A tryptophan on a helix near the N terminus marks the binding site on phosphoribosyl-AMP cyclohydrolase from Pyrobaculum calidifontis. The binder is an antibody Fv, and each variant is compared with the working design, the best sequence up to that point. All structures and binding outcomes described here are computational predictions, not measurements.

Target sequence: MDAVPLATPEEAWRIAKSLNYRHIGGTVVAVVQDVETGEVLMVGHMDPVAVVLTLTTGLAHYYSTSRKRIWLKGETSGHYQIVKEFRTDCDGDAVVLKVVQIGAACHTGARSCFSSPASFKIRLNRDA

Starting design: VH: EVTLKESGPALVKPTQTLTLTCTFSGFSPSNKRMDAGWIRQPPGKALEWLANIIILNVKFYNPSLKNRLTISKDTSKNQVVLTMTNMDPVDTATYYCARLLDYYLYVWGQGTMVTVSS VL: DIQMTQSPSSLSASVGDRVTITCLASEDVFDRLAWYQQKPGKAPKLLIYAADTLQSGVPSRFSGSGSGTDYTLTISSLQPEDFATYYCQQYVYLPYTFGGGTKVEIK

Predicted complex (target, then binder):
């Protein structure tokens, strides 16, 4: 499956400049969902350039706050995220990415970082 | 250590289509990606970026030339191909291919000189 | 297109000199700036990426600094093999523009 741009460079920069990069490292938060199942796969950070690269390539790019660098999700593993939808929140400090996830989203090998061996799952008693 | 080598015609007539091939060799087992760019340099002048291609067939073109440029890759042949239509004498330059990492050009080919004249 | 203005366009220096080359971008390039060295008749060679990160195998006398729109390449003690033309490049805005070059010559 090929990645397809979601925006032109002009539109991408307009969108990127409209966001409120108030979180660590001058970033917005990105919540990443499987486009087919709605499963939350991971949470990442995006600076303005990561937003533009994501919108103009259709491939998810994140900002590593610990390494202070942009990285293309899957650049080492091949587990790319093909972006189908980009949505901003009401005050512009977070976005949702709906993606086609190639392989595992988590470095542990799990499809979702929220289903890795180290994650906790606490829930109320079963509902109807 | 990855090396790149450009190949194509040394002489092209005005209006003709130029096709350049960049052949990769020497891949490490841990990194066989063929993310590549093309850059040209007219004699005695500055470098000009032309086009990039990365994974999943994602392509970037210099907007001033995008109607004339096509970039593609054939992973079975370890090749990246640039096609440039409607060549003009002002397009006379050395054409380089280069391997991308994170959008910068960390390994360059030796270059191939293309002269456009009647 | 954003403009990448290199200064100076040329300079003359002696072996052992400290050499400073500047690159001014017309817009913030978010530290996504590379420096390349090109000797006559040869392909460019990457020196520095991400504004300040030295490429593997490049001598430590080369360093990069700057942020926003203002970037600098420094050669702390010029060597005979450093006489070349130097280019900056931003890799943020299409087209990924190079500077006009700075030719470093022997004095």
């Amino acid at each position: 499956m090929d990645a397809v741009p979601l925006a032109t460079p002009e539109e991408a920069w307009r969108i990127a400049k409209s966001l409120n990069y108030r979180h660590i490292g001058g970033t917005v938060v990105a919540v990443v969902q499987d486009v087919e199942t709605g499963e939350v796969l991971m949470v990442g950070h995006m600076d303005p350039v990561a937003v533009v690269l994501t919108l103009t390539t259709g491939l998810a790019h994140y900002y590593s706050t610990s390494r202070k660098r942009i990285w293309l999700k899957g650049e080492t593993s091949g587990h790319y995220q093909i972006v189908k939808e980009f949505r901003t929140d009401c005050d512009g400090d977070a976005v949702v990415l709906k993606v086609v996830q190639i392989g595992a989203a988590c470095h542990t090998g799990a499809r979702s970082c929220f289903s890795s061996p180290a994650s906790f799952k606490i829930r109320l008693n079963r509902d109807a | 250590e990855v090396t790149l080598k450009e190949s194509g015609p040394a002489l092209v007539k005005p209006t003709q289509t130029l096709t350049l091939t960049c052949t990769f060799s020497g891949f490490s087992p841990s990194n066989k990606r063929m993310d590549a760019g093309w850059i040209r340099q007219p004699p005695g002048k500055a470098l000009e970026w032309l086009a990039n291609i990365i994974i999943l067939n994602v392509k970037f073109y210099n907007p001033s030339l995008k109607n004339r440029l096509t970039i593609s890759k054939d992973t079975s042949k370890n090749q990246v191909v640039l096609t440039m239509t409607n060549m003009d004498p002002v397009d006379t330059a050395t054409y380089y291919c280069a391997r991308l990492l994170d959008y910068y050009l960390y390994v360059w080919g030796q270059g191939t000189m293309v002269t456009v004249s009647s | 297109d954003i403009q990448m203005t290199q200064s100076p366009s040329s300079l003359s220096a002696s072996v052992g000199d400290r050499v400073t080359i500047t690159c001014l971008a017309s817009e913030d390039v978010f530290d996504r700036l590379a420096w390349y060295q090109q000797k006559p008749g040869k392909a460019p060679k990457l020196l520095i990426y991400a504004a300040d990160t030295l490429q593997s195998g490049v001598p430590s006398r080369f360093s990069g600094s700057g942020s926003g729109t203002d970037y600098t390449l420094t050669i702390s003690s010029l060597q005979p093999e450093d006489f070349a033309t130097y280019y900056c490049q931003q890799y943020v805005y299409l087209p990924y523009t190079f500077g006009g070059g700075t030719k470093v010559e022997i004095k």

Binder residues carry the prefix H: (heavy chain) or L: (light chain), and unprefixed residues belong to the target. Numbering is sequential along each chain and follows no antibody scheme. In the starting model, the light chain meets W13 and V49, while the heavy chain covers a surface that includes L53, T57, L59, H61, E75 and Y80.

## Variant 1

L:F30Y adds a hydroxyl to a CDR-L1 ring that rests against W13, P48 and V49. The variant performs about as well as the working design in silico and is not retained. Tyrosine keeps the same partners, and L:E27 gains a salt bridge to K17. The shared aromatic ring probably does the packing, with little help from the hydroxyl.

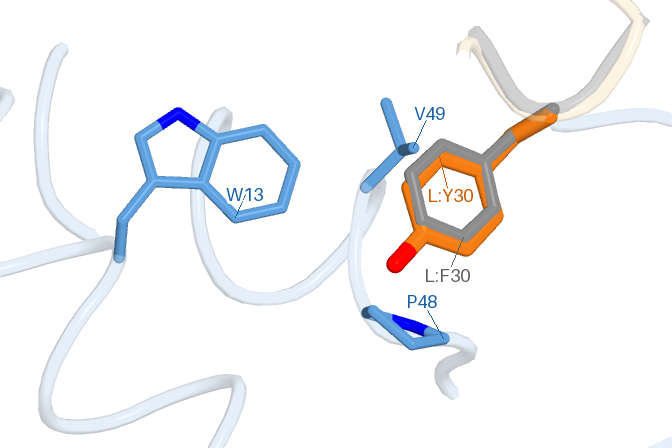
L:F30Y beside W13, P48 and V49, with the old side chain in gray, the new one in orange and target residues in blue. Dashes in these pictures mark polar contacts in a single prediction; only those that persist from model to model count as bonds in the text.

## Variant 2

H:L56G removes a CDR-H2 side chain that contacts I82, while L:V29I (CDR-L1) and L:T53N (CDR-L2) alter residues with no consistent target partner. The combination underperforms in silico and is set aside. H:G56 forms a main-chain hydrogen bond with A3, L:N53 grazes R69, and L:I29 remains unengaged. Among other shifts, H:D35 approaches the like-charged E75. Lost leucine packing is a plausible cost, although the substitutions cannot be separated.

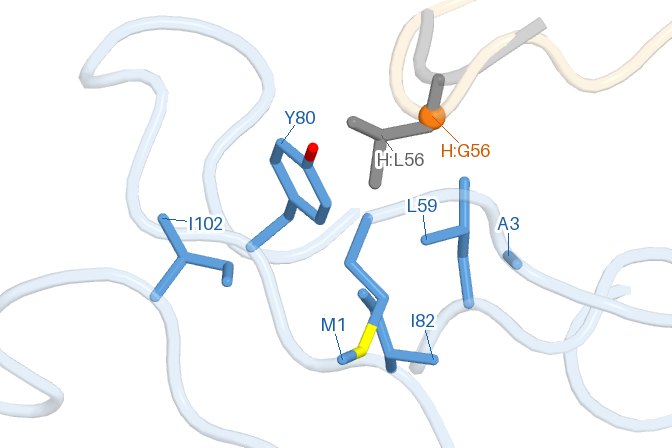
H:L56G with M1, A3, L59, Y80, I82 and I102.

## Variant 3

L:E27Q neutralizes a CDR-L1 glutamate in marginal contact with K17. This variant probably underperforms in silico, so the glutamate stays. Glutamine remains at the edge of K17, and H:D102 gains a salt bridge to R69. Any penalty may reflect the loss of a weak attraction to the lysine.

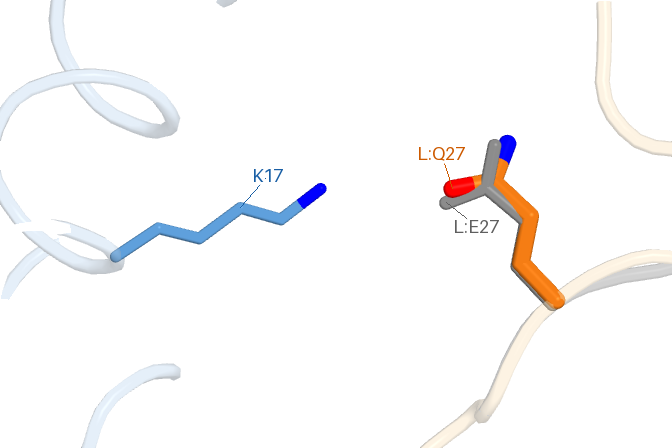
L:E27Q beside K17.

## Variant 4

L:R32Y replaces a CDR-L1 arginine that lies against V49 and I70. The variant outperforms the working design in silico and takes its place. Tyrosine keeps both contacts and also touches and hydrogen-bonds to D47. Elsewhere, L:Y49 forms a hydrogen bond to R69, and H:D102 moves close to E75. In this setting, a ring with a polar tip appears to suit a hydrophobic patch bordered by an aspartate.

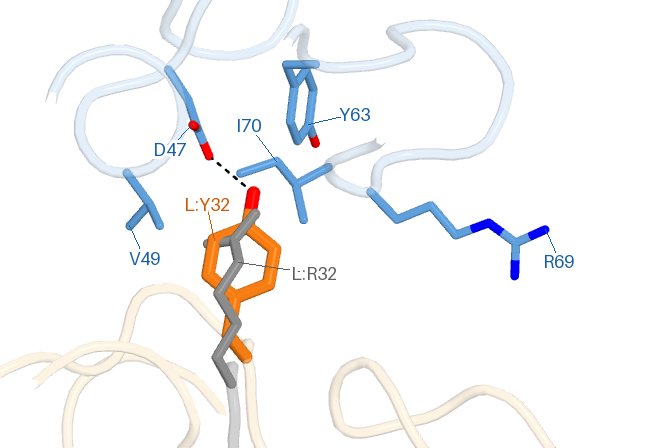
L:R32Y among D47, V49, Y63, R69 and I70.

## Variant 5

H:D102W puts a large aromatic residue in place of a CDR-H3 aspartate that sits near the like-charged E75. In silico, it underperforms by a wide margin and is discarded. The indole lies against R69, I70, W71 and E75, but H:R33 loses its packing with E75, L:Y49 loses its bond to R69, and H:L56 shifts from I82 to L59. The added bulk may disturb neighboring interactions at a cost that its own contacts cannot repay.

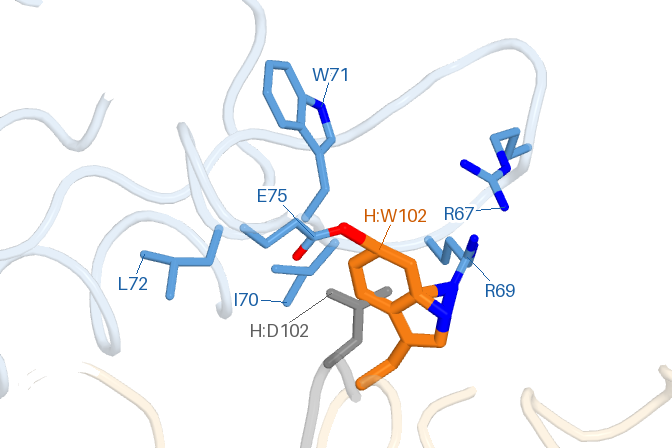
H:D102W with R67, R69, I70, W71, L72 and E75.

## Variant 6

H:Y103D changes the CDR-H3 tyrosine that contacts L53 and hydrogen-bonds to H61. The result underperforms severely in silico, and the tyrosine is kept. The binder can no longer be placed reliably on the target, so no new contacts can be assigned. A short, charged side chain is presumably unable to cover L53 or reach H61.

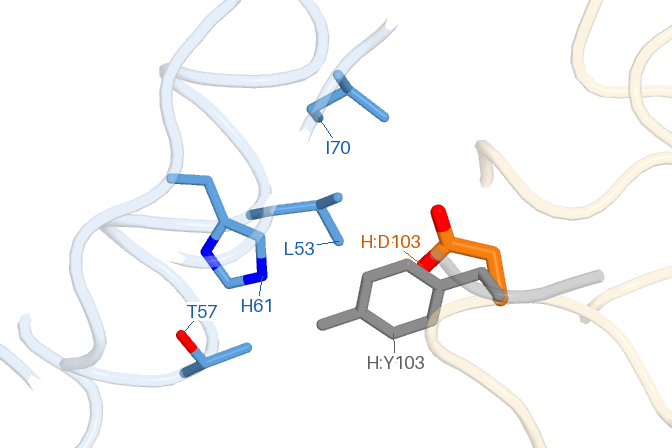
H:Y103D with L53, T57, H61 and I70.

## Variant 7

H:D102N, H:Y103F and L:P95L are introduced together. Beforehand, H:D102 lies near E75, H:Y103 engages L53 and H61, and L:P95 in CDR-L3 makes no lasting target contact. The set underperforms in silico and is not carried forward. The binder adopts a different pose, with H:F103 against V49 and L53, L:L95 against W13, and H:N102 unengaged. Loss of the hydrogen bond to H61 may contribute, but the accompanying substitutions and the new pose prevent a firm assignment.

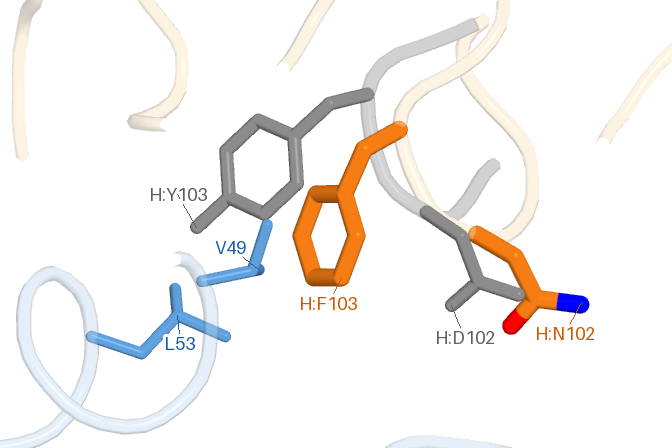
H:Y103F and H:D102N with V49 and L53, the old binder superposed on the new pose.

## Variant 8

H:I55V shortens a CDR-H2 side chain that rests on Y80. The variant slightly outperforms its parent in silico and becomes the working design. Valine preserves the Y80 contact, while R69 exchanges its hydrogen bond with L:Y49 for a salt bridge with H:D102. The smaller branched residue may fit a little more easily, though its own contacts do not explain the gain.

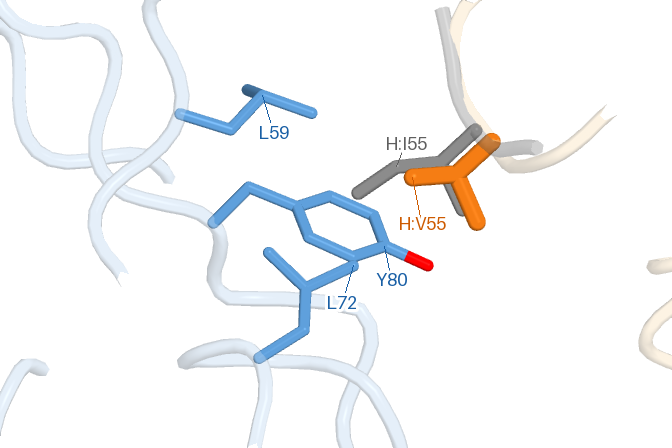
H:I55V beside L59, L72 and Y80.

## Variant 9

L:Y32V replaces the tyrosine that bonds to D47 and lies across D47, V49 and I70. Valine underperforms in silico, leaving the working design unchanged. It reaches only V49, and H:Y103 loses its packing against H61, although L:E27 gains a salt bridge to K17. The side chain is probably too short to span this patch.

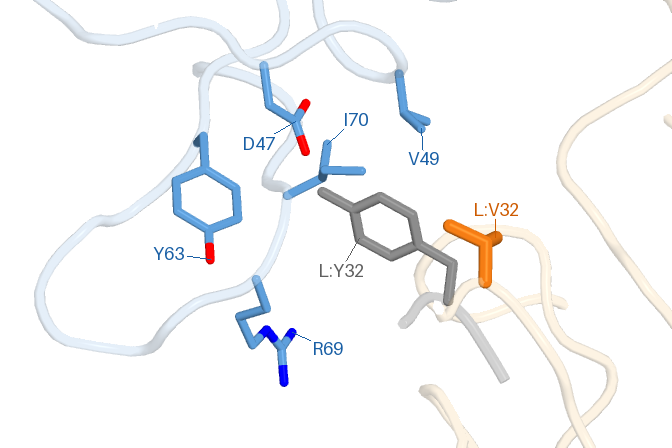
L:Y32V among D47, V49, Y63, R69 and I70.

## Variant 10

H:L101Y enlarges a CDR-H3 residue that only brushes E75. Performance in silico is essentially unchanged, and the leucine stays. Tyrosine forms a hydrogen bond to E75, while the salt bridge between H:D102 and R69 disappears and H:L56 moves from I82 to L59. These gains and losses may roughly cancel.

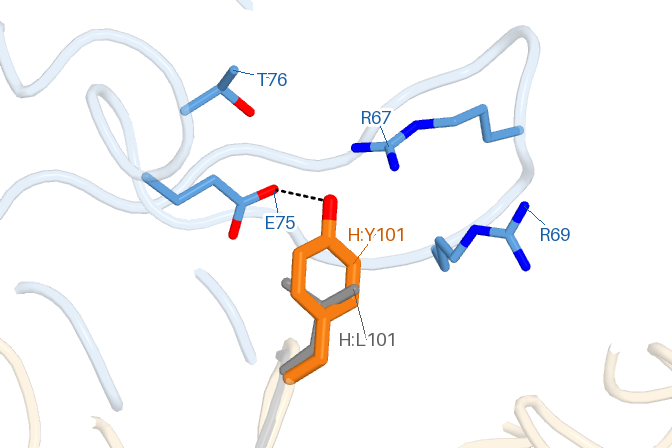
H:L101Y with R67, R69, E75 and T76.

## Variant 11

H:D102Y removes the aspartate that now pairs with R69 while remaining close to E75. The variant underperforms in silico and is dropped. Tyrosine contacts R69, W71 and E75 and hydrogen-bonds to the last, and H:L56 again trades I82 for L59. The lost salt bridge may matter here, but the similar behavior of tryptophan suggests that this position also accommodates large rings poorly.

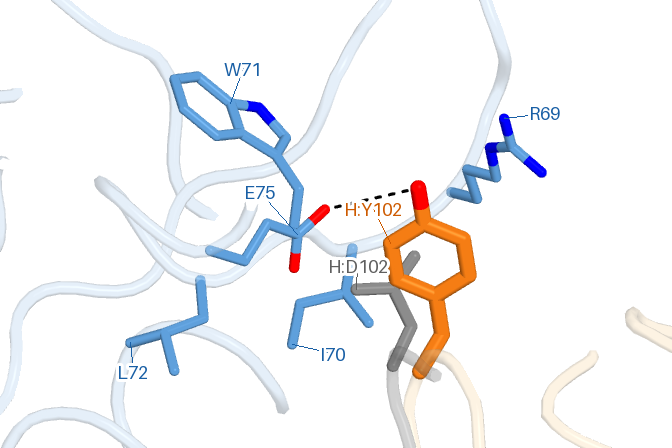
H:D102Y with R69, I70, W71, L72 and E75.

## Variant 12

This variant combines H:Y106S, L:Y32R and L:Y93I. H:Y106 in CDR-H3 has no regular target partner, L:Y32 engages D47, V49 and I70, and L:Y93 in CDR-L3 lies against W13. Together the substitutions narrowly outperform the working design in silico, and all are carried forward.

H:S106 stays unengaged, L:R32 retains only V49, and L:I93 maintains the W13 contact. Elsewhere, H:L56 gains a main-chain hydrogen bond with A3, H:N57 meets D2, and L:L94 meets P9. H:D102 parts from both R69 and E75, and H:Y103 loses packing against H61 but keeps the hydrogen bond. Closer engagement of the target's N-terminal segment may outweigh the losses, although no single substitution can be credited.

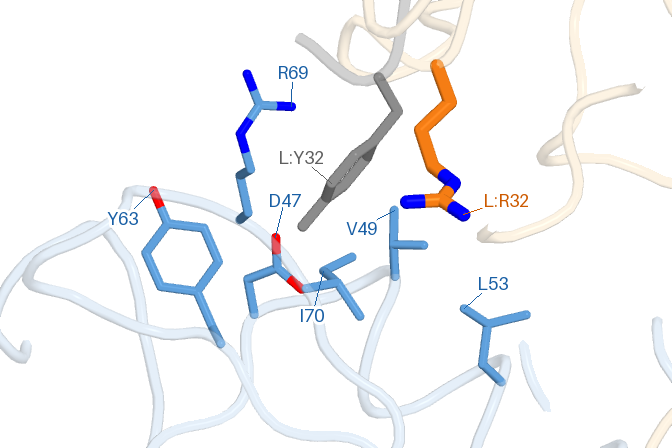
L:Y32R among D47, V49, L53, Y63, R69 and I70.

## Variant 13

L:R32V shortens the restored arginine, which contacts V49. In silico the variant underperforms, so arginine remains. Valine makes no persistent contact with the target, while H:D102 returns to the vicinity of E75 and H:Y103 regains its packing against H61. As in variant 9, insufficient reach is the likely explanation.

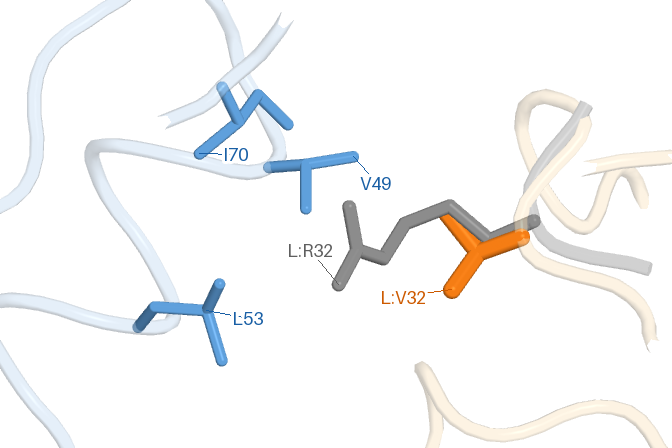
L:R32V with V49, L53 and I70.

## Variant 14

H:R33W replaces the CDR-H1 arginine that hydrogen-bonds to the backbone of E75. Tryptophan underperforms in silico and is not adopted. It finds no stable partner on the target, and L:R32 shifts from V49 to I70. The rigid indole probably cannot present a donor to the backbone as the long, flexible arginine does.

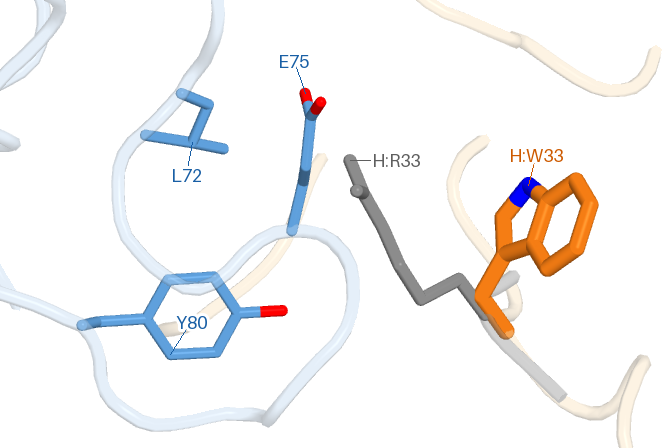
H:R33W beside L72, E75 and Y80.

## Variant 15

H:D102R, L:R32Q and L:L94P alter residues that respectively graze I70, contact V49 and rest on P9. The working design is kept, as this combination underperforms in silico. H:R102 brings a positive charge close to R69, while L:Q32 and L:P94 keep their predecessors' partners and L:E27 gains interactions with W13 and K17. Repulsion from R69 is a plausible cause, though the light-chain substitutions may also contribute.

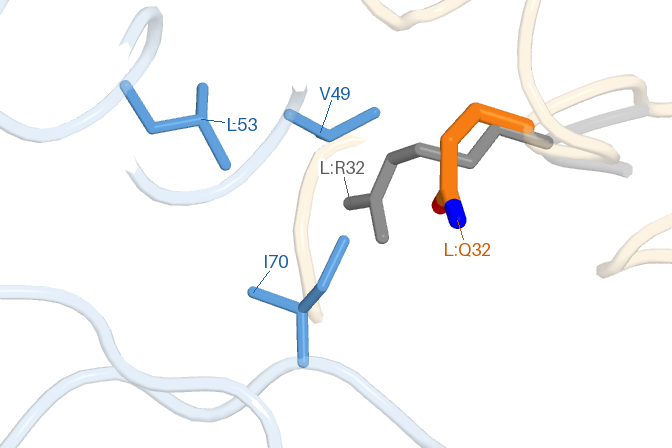
L:R32Q with V49, L53 and I70.

## Variant 16

H:V55I and L:R32Y change residues that contact Y80 and V49, respectively, and L:T53K changes one with no consistent target partner. The variant underperforms heavily in silico and is rejected. H:I55 touches L59, L72 and Y80, L:Y32 bonds to D47 and covers V49 and I70, and L:K53 skims R67 and K68. H:D102 pairs with R69 again, close to E75, while H:L56 loses A3 and Y80 and H:N57 loses D2.

Withdrawal of CDR-H2 from the target's N terminus, or a lysine beside basic residues, could account for the penalty. L:R32Y is favorable alone in variant 4, so a substitution that helps in one background does not ensure a gain in another combination.

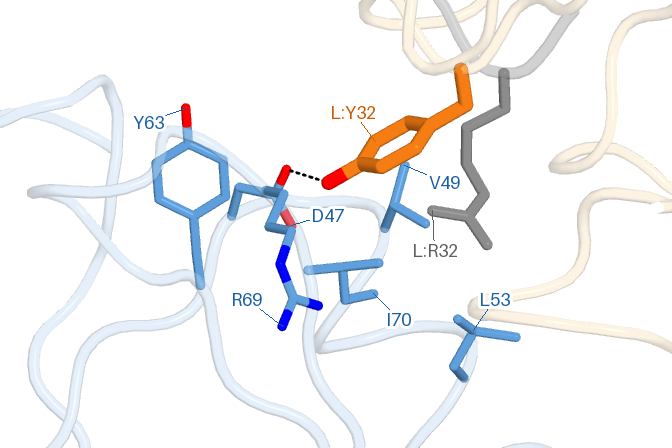
L:R32Y among D47, V49, L53, Y63, R69 and I70.

## Variant 17

H:L56W, H:N57K and H:Y103T are applied together. In the working design, H:L56 bonds to the backbone of A3 and contacts L59, Y80 and I82, H:N57 touches D2, and H:Y103 engages L53 and H61. This variant greatly underperforms in silico and is not retained. The prediction yields no trustworthy binding orientation. The resemblance to variant 6 points to loss of the tyrosine, although crowding in CDR-H2 cannot be excluded.

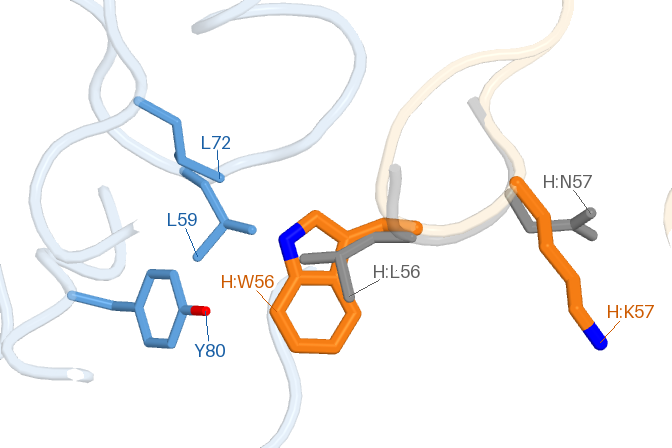
H:L56W and H:N57K with L59, L72 and Y80, the old binder superposed on the new pose.

## Final design and target preferences

Variant 12 ranks highest in the series. It differs from the start by H:I55V, H:Y106S and L:Y93I, outperforms it by a large margin in silico, and has a confidently predicted interface.

Final sequence: VH: EVTLKESGPALVKPTQTLTLTCTFSGFSPSNKRMDAGWIRQPPGKALEWLANIIVLNVKFYNPSLKNRLTISKDTSKNQVVLTMTNMDPVDTATYYCARLLDYYLSVWGQGTMVTVSS VL: DIQMTQSPSSLSASVGDRVTITCLASEDVFDRLAWYQQKPGKAPKLLIYAADTLQSGVPSRFSGSGSGTDYTLTISSLQPEDFATYYCQQYVILPYTFGGGTKVEIK

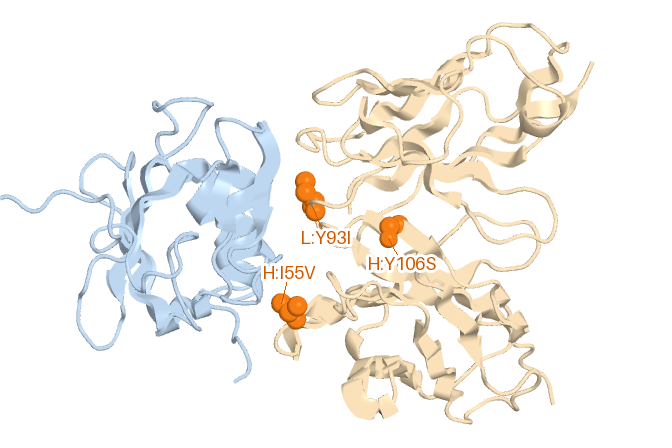
The final complex, with the target in pale blue, the binder in pale orange and side chains that differ from the start as orange spheres.

On the light chain, the predictions favor hydrophobic cover for W13, supplied by L:F30, L:V92 and L:I93, with L:L94 against P9. Tyrosine serves about equally well at L:30. At L:32, a side chain with reach, such as arginine or tyrosine, is preferred over valine for covering V49.

On the heavy chain, the predictions favor tyrosine at H:103, with its ring against L53 and a hydrogen bond to H61, and arginine at H:33 to reach the backbone of E75. H:V55, H:L56, H:V58 and H:F60 provide nonpolar cover for T57, L59, Y80 and I82, with valine slightly preferred to isoleucine at H:55. H:L56 and H:N57 also engage the target's N terminus. Aspartate remains the favored residue at H:102 despite making little contact.

The predictions argue against large rings at H:33 and H:102, against replacing H:Y103 and, more tentatively, against added positive charge near R67, K68 and R69. New contacts alone do not ensure stronger predicted binding, particularly when they displace existing ones.